Study questions on a minibinder for a HAD-IA family hydrolase

The starting design is a 94-residue minibinder, and its target is a HAD-IA family hydrolase from an Actinomycetota bacterium. Every structure here, and the direction in which each swap moves binding, comes from computation; no experiment has confirmed them.

Target sequence: MSPDITAVAFDFGGPVLVTPFERLRWLERQLQLPEMRLDWRGPFDSHGDPLWRQLQARQITERDYWHRRAEEVAEHTGGSTPRELFGSLYSGPAEQFVRPEAVTFLDAVHDLGLATAIFTNDLRDFQGEEWARRIPFIQAVDIIVDGSITGVLKPDPQSYALLIAALDRKPAEILYIDDQPFNVEAGRDAGLIAVWFDVTEPEESYQRARDIITRGG
Starting design: MSEEKFEELVEKARKLREMLEEGADEEEISELAEEVIEDVLELDDEEKKELKDRLGFLVAPIERKGGKEDAIVLDPNDNSPEAALVKPPKEEEQ

Predicted starting complex, target first:
């Protein structure tokens, strides 16, 4: 018998935002670079992205990955940190970088009366408070647990303890969606119902999540 | 952050934990928590690490819908969510 889910926690980058890898053509236009100049492959072809493979092997952090990518384009963004890079990547209307599948799923979660959280490592540091306030998805959730504010990051067990405490739910009542396998594993270790989000198949990933929240009901 | 303001933050965070453990008046807890949250939000990563080292516990700001902020206190030696000290939202405001 599946546990009754009473809350959903979303990783933000990947499950809710399209990935930076899906916005490279947009980024090139913002930076006035030739089409196809940027070749960051990430999860879409990890063989062709040795830095991404180092992240998946946990040899570097996600912050390390994006700092190095930000340095590669620093001449064009005006800064060498992820803040400048992500400002260019996620410029423009939110409809262009928030997944419609995420919005549809959030609507279903709300229709069932479930609590909602964003559970992320770098939102304020990478995007800033002003940007975040303008995003309808962010406005719609009950709680934001942001490692750049709290000072503890996924997959540290303390970050999951914060999420569970903030939601005030039993861990087994929380559906947690994240695109990083090592974060999903840590979520399962904390007792969450953790589901891996495949960024190459967002519709199928949200269908699996939907199946979970409706089977208990 | 200045050294004087940082030392004041350490004292306020210790008081906040004490008040949460004792179940002090919720209005007093909320007022102190707002002060602590404001100060913690000004810290960079190195200062956050220093604060945690000085306190022996984590003080983590959490944003709730409507812009309301709370602080969660976690013991670094007990990562269980049951050990967290959190002021529950008042039911009258739902």

The binder leans on the target with its third helix and two strands. From the helix, D45 forms a salt bridge with the target's R63 but also sits near the like-charged D125, K48 hydrogen-bonds to the backbone of S148, and K52 hydrogen-bonds to Q158. On the first strand, L58, A60, P61 and I62 cover a mostly oily surface that includes the target's I149, V145, V152 and L162, while E63 pairs backbone to backbone with I144. On the second strand, I72 and L74 rest against the target's L162 and A161. This design is the first baseline. Each question below sets a new design against the baseline of the moment.

Q: The first design carries K48R + A60M. In the baseline, K48 hydrogen-bonds to the backbone of the target's S148 and lies near the like-charged R124, while A60 nestles against T150 and L162. How does it fare?
A: It ranks far lower, so the baseline stays. The model finds no reliable placement for it, leaving no new contacts to read. Arginine keeps lysine's positive charge, so the extra bulk of methionine at 60 is a plausible cause, though the swaps are not separated.

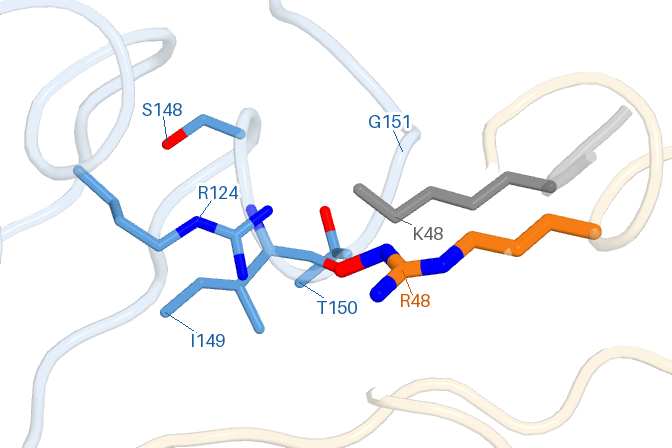
Close-up of K48R, with the old side chain in gray, the new one in orange and target residues, including R124, S148 and I149, in blue. Only one of the repeated predictions is pictured each time, with dashes for its possible hydrogen bonds; the discussion ignores those that don't recur across predictions.

Q: Next comes D45S + P61K + P81A. D45 has its salt bridge with the target's R63, P61 sits on I149, and P81 touches I164. What happens when all three change?
A: The design is expected to be a much weaker binder, and the baseline is kept. Its position on the target cannot be trusted, so its contacts are unknown. One likely problem is lysine's charge facing oily I149, but any of the three could contribute.

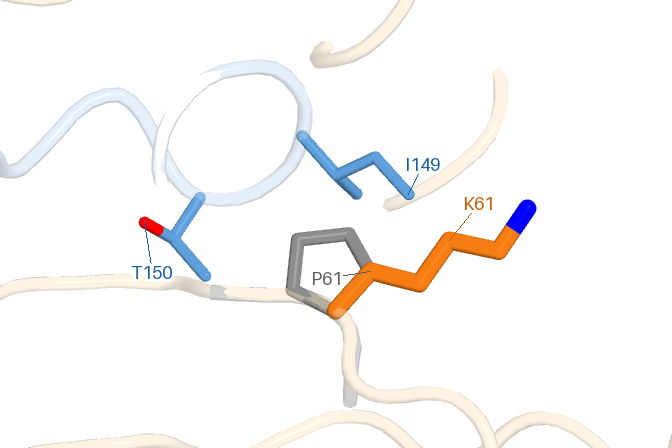
Close-up of P61K beside the target's I149 and T150.

Q: This design pairs I62T + P81D. I62 rests on the target's V145, and P81 on I164. Does more polar chemistry suit these spots?
A: By the score it is far inferior, and nothing carries forward. Again no dependable pose emerges. Threonine is smaller and more polar than isoleucine, which probably suits oily V145 less well, but P81D clouds the reading.

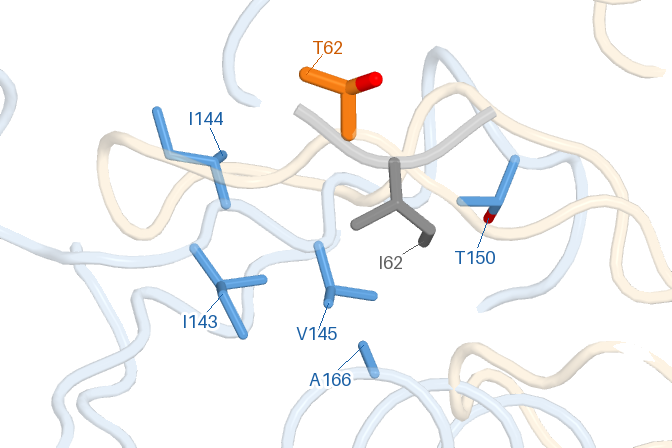
Close-up of I62T, laid onto the earlier design's pose, near the target's I143, I144 and V145.

Q: Now try A60L + L74H + N79T. A60 touches the target's T150 and L162; L74 lies against Q158, A161 and L162; N79 touches Q158. Is the trio an improvement?
A: No; it is a far poorer predicted binder, and the baseline holds. The model cannot place it with confidence. Histidine is more polar than leucine, a doubtful match for A161 and L162, yet the fault cannot be pinned on one swap.

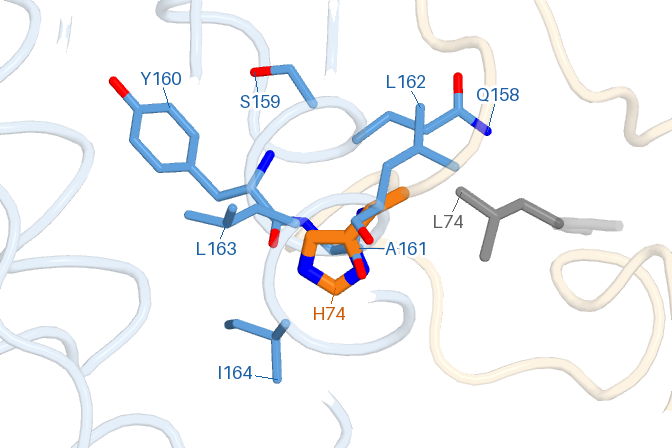
Close-up of L74H, laid onto the earlier design's pose, near the target's Q158, A161 and L162.

Q: Consider K65M + N79K. K65 pairs backbone to backbone with the target's D142 and also lays its side chain there, while N79 touches Q158. What does the pair do?
A: It ranks far below the baseline, which is unchanged. No trustworthy arrangement shows what replaces the old contacts. Methionine lacks the positive charge that lysine holds beside acidic D142, which may matter; N79K may matter too.

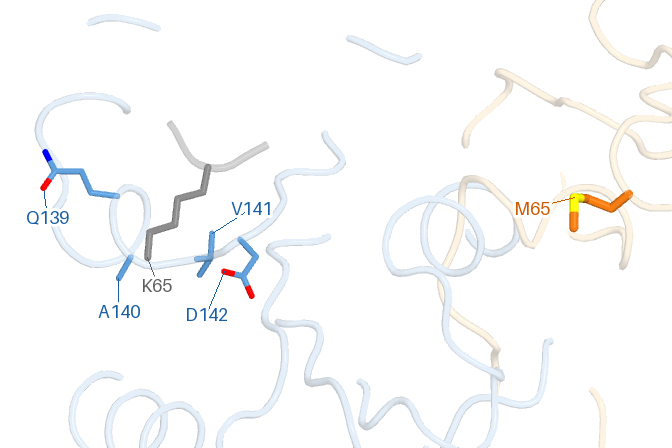
Close-up of K65M, laid onto the earlier design's pose, near the target's Q139, A140, V141 and D142.

Q: Another design keeps N79K but joins it to K65Y + I72V. K65 and N79 have the contacts just described, and I72 lies against the target's L162, A165 and A166. Does this version do better against the baseline?
A: It too is expected to be a far weaker binder, and it is set aside. This time the pose is readable. Y65 keeps the backbone pairing with D142, but its side chain no longer rests there. V72 and K79 have no steady contact with the target, and L58 loses Q158. Loss of lysine's charge near D142 is one possible reason among the three swaps.

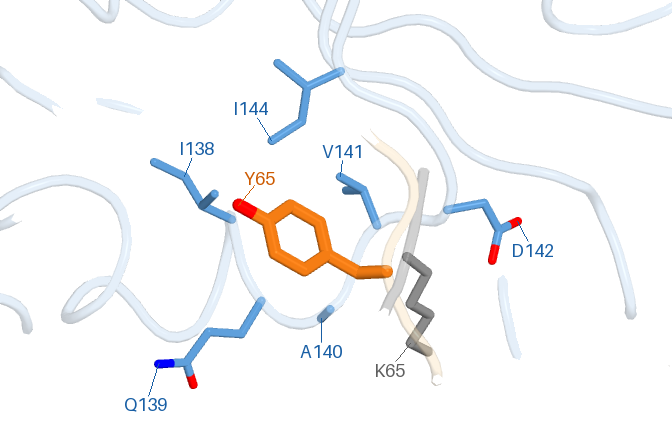
Close-up of K65Y near the target's Q139, V141 and D142.

Q: Here the swaps are L58I + I72Q. L58 covers the target's V152, Q158 and L162, and I72 covers L162, A165 and A166. One swap stays oily and the other turns polar; what is the result?
A: The design is far inferior by the score, so the baseline remains. Its pose is too uncertain to list contacts. Polar glutamine in an oily pocket is the more obvious suspect, but L58I is not cleared.

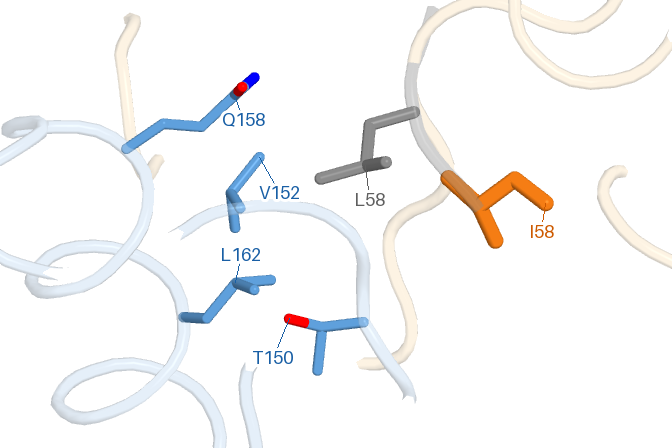
Close-up of L58I, laid onto the earlier design's pose, near the target's T150, V152, Q158 and L162.

Q: This design combines D25P + I72V + P88L. D25 and P88 have no steady contact with the target, while I72 lies against L162, A165 and A166. Where does it rank?
A: It ranks higher, and all three swaps carry forward into a new baseline. V72 is smaller than isoleucine but still oily, and it keeps all three contacts. P25 and L88 still touch nothing steadily. I62 gains I143, whereas L58 loses Q158 and P81 loses I164. The contacts do not explain the gain, nor say which swap deserves it.

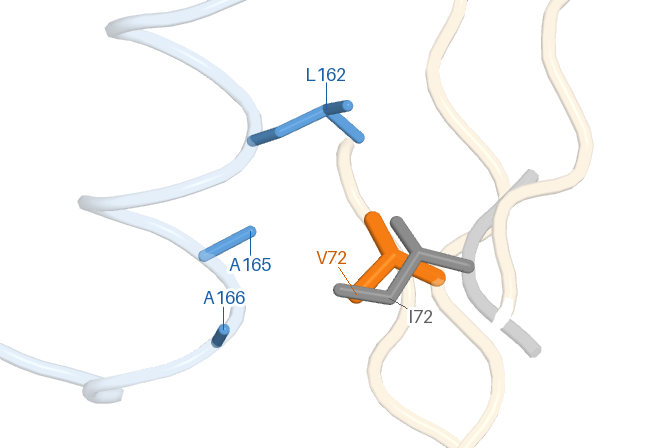
Close-up of I72V near the target's L162, A165 and A166.

Q: On the new baseline, take D45T + R64Q. D45 is modelled close to the target's like-charged D125, and R64 touches I143 and hydrogen-bonds to the backbone of A166. Does removing both charges help?
A: It does not: this is a far poorer predicted binder, and the baseline stands. T45 has no steady contact, and Q64 only grazes D142 and I143, without the bond to A166. K65 gains V141, but V72 loses A166. Glutamine is shorter than arginine and uncharged, so it may not replace that hold; D45T could also share the blame.

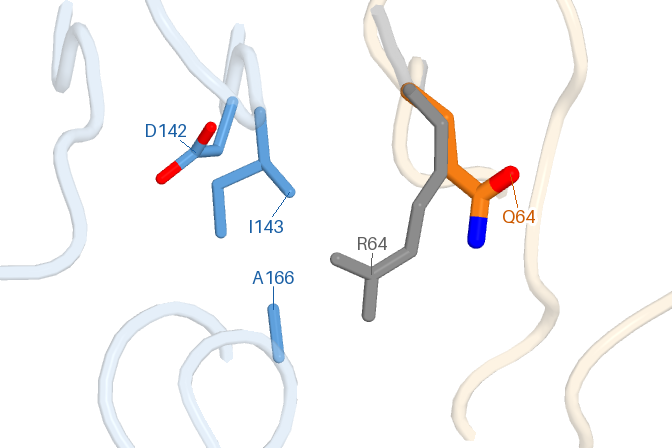
Close-up of R64Q near the target's D142, I143 and A166.

Q: Next is K68Q + E69Y, at two second-strand positions where neither old residue has a steady target contact. Can swaps there matter?
A: They can: the design is superior by the score, and both swaps join the baseline. Y69 now hydrogen-bonds to the target's R124, while Q68 still makes no steady contact. K48 is no longer listed close to the like-charged R124. Tyrosine offers a polar group and an aromatic ring, both reasonable partners for arginine, though K68Q may contribute as well.

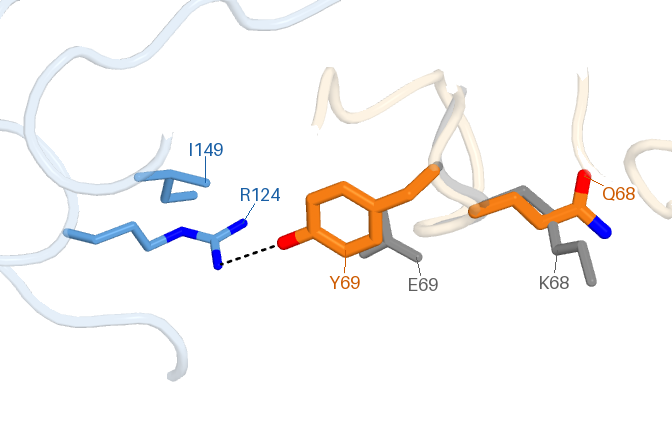
Close-up of E69Y and K68Q near the target's R124 and I149.

Q: Now L41N + V72D. L41 lightly touches the target's I149, and V72 lies against L162, A165 and A166. What do a polar and an acidic residue do here?
A: The design ranks far lower, leaving the baseline as it was. The model gives no reliable pose. Aspartate's charge is a poor match for the oily residues around position 72, the likelier of two possible causes.

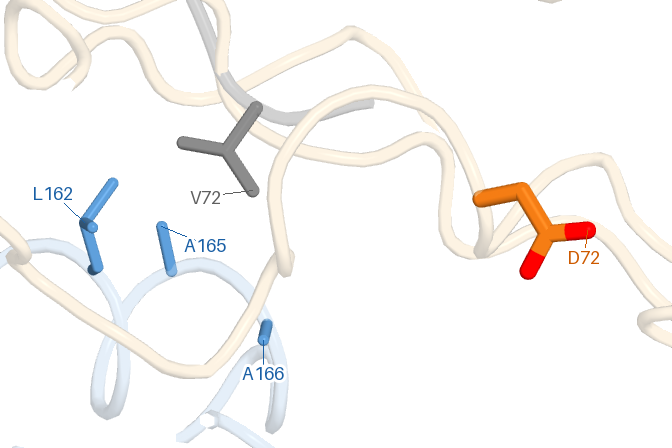
Close-up of V72D, laid onto the earlier design's pose, near the target's L162, A165 and A166.

Q: What about A60E + L85Y? A60 touches the target's T150 and L162, and L85 makes only slight contact with A165 and A166.
A: It is expected to be a weaker binder, though not by the wide margin seen in other setbacks, and the baseline is kept. E60 still reaches T150 and L162, and Y85 rests on A166. Y69 gains I149, but L58 loses V152, L74 loses Q158, and K48 again lies near R124. Glutamate's charge beside oily L162 may be part of the cost.

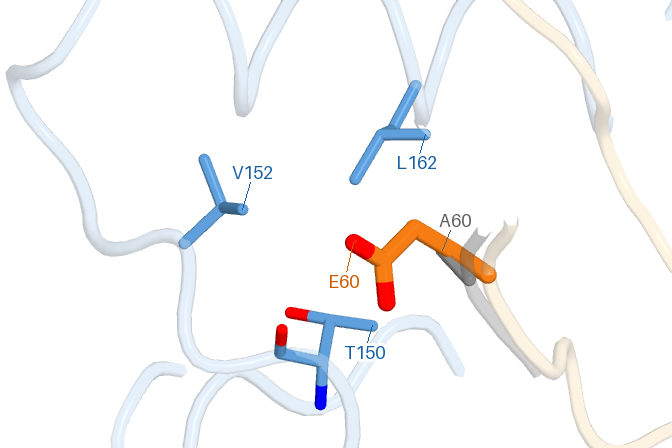
Close-up of A60E near the target's T150, V152 and L162.

Q: Try L41F + A60F + K65Q. L41 grazes the target's I149, A60 touches T150 and L162, and K65 rests on A140 and D142 while pairing with D142's backbone. Do larger rings and a neutral side chain add up?
A: By the score the design is far inferior, and the baseline survives. Yet several contacts grow: F41 rests on I149, F60 adds V152, and Q65 hydrogen-bonds to the backbone of Q139 and A140 while keeping its pairing with D142. Against that, K48 loses its bond to S148 and K52 its bond to Q158. The added bulk may disturb the helix's polar contacts, but the three swaps cannot be told apart.

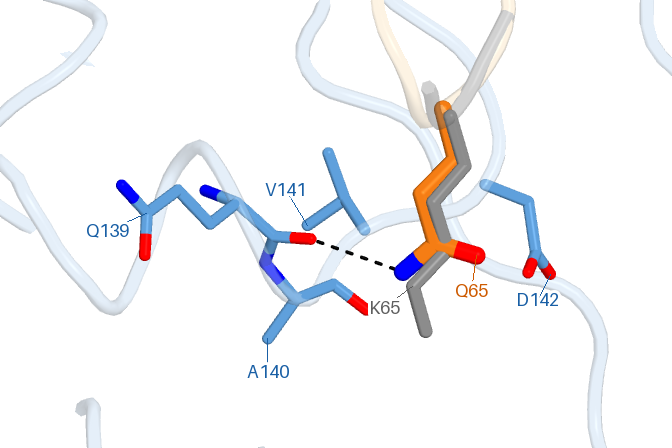
Close-up of K65Q near the target's Q139, A140, V141 and D142.

Q: This design has L58E + I62T + L74V. L58 covers the target's V152 and L162; I62 covers I143, V145 and A166; L74 covers Q158, A161 and L162. How much does the oily core tolerate?
A: Not this combination: it is a far poorer predicted binder, and the baseline does not move. No pose is dependable enough to show new contacts. Glutamate's charge against V152 and L162 is a likely fault, with the others unresolved.

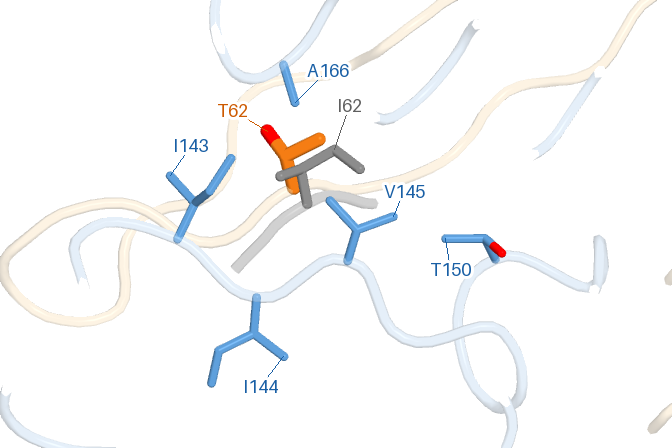
Close-up of I62T, laid onto the earlier design's pose, near the target's I143, V145 and A166.

Q: Finally, I62R + E63H. I62 touches the target's I143, V145 and A166, while E63 pairs with I144 through the backbone and also rests on it. What follows?
A: The design ranks far lower, and the baseline is retained. R62 keeps I143 and A166 and hydrogen-bonds to A166's backbone, but loses V145. H63 keeps both contacts with I144. Elsewhere, V72 loses L162 and A165. Arginine's charge probably sits poorly among oily residues, though E63H may also play a part.

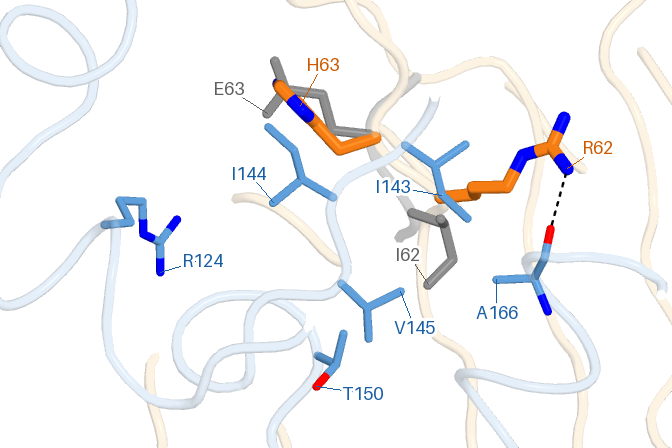
Close-up of I62R and E63H near the target's I143, I144, V145 and A166.

The overall best is therefore the baseline carrying D25P + I72V + K68Q + E69Y + P88L, which ranks far higher than the starting design.

Final design: MSEEKFEELVEKARKLREMLEEGAPEEEISELAEEVIEDVLELDDEEKKELKDRLGFLVAPIERKGGQYDAVVLDPNDNSPEAALVKLPKEEEQ

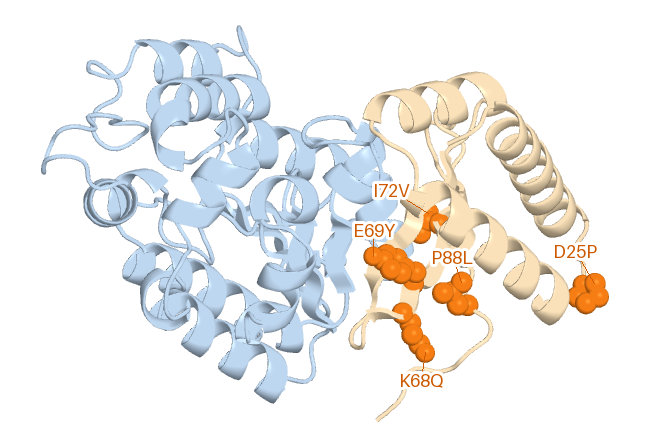
The whole final complex, with the target in pale blue, the binder in pale orange and the side chains that differ from the start as orange spheres.

What does this target want from a binder? The predictions favor oily side chains at 58, 62, 72 and 74, facing the target's I143, V145, V152, A161, L162, A165 and A166. Valine serves at 72 within the best design, yet the same swap appears in a failed combination, so it is no guarantee. Polar or charged replacements at these four positions appear only in designs that rank far lower. At 60, small alanine is the safest choice: methionine, leucine, phenylalanine and glutamate all come with losses, always alongside other swaps.

Around the edge, the predictions favor polar partners: D45 for R63, K48 for the backbone of S148, K52 for Q158 and Y69 for R124. K52 itself is never swapped. Lysine at 65 looks worth keeping near D142, since methionine, tyrosine and glutamine all appear in losing designs, but never alone. Avoid placing charge against the oily patch, and do not assume that more contacts mean a better predicted binder.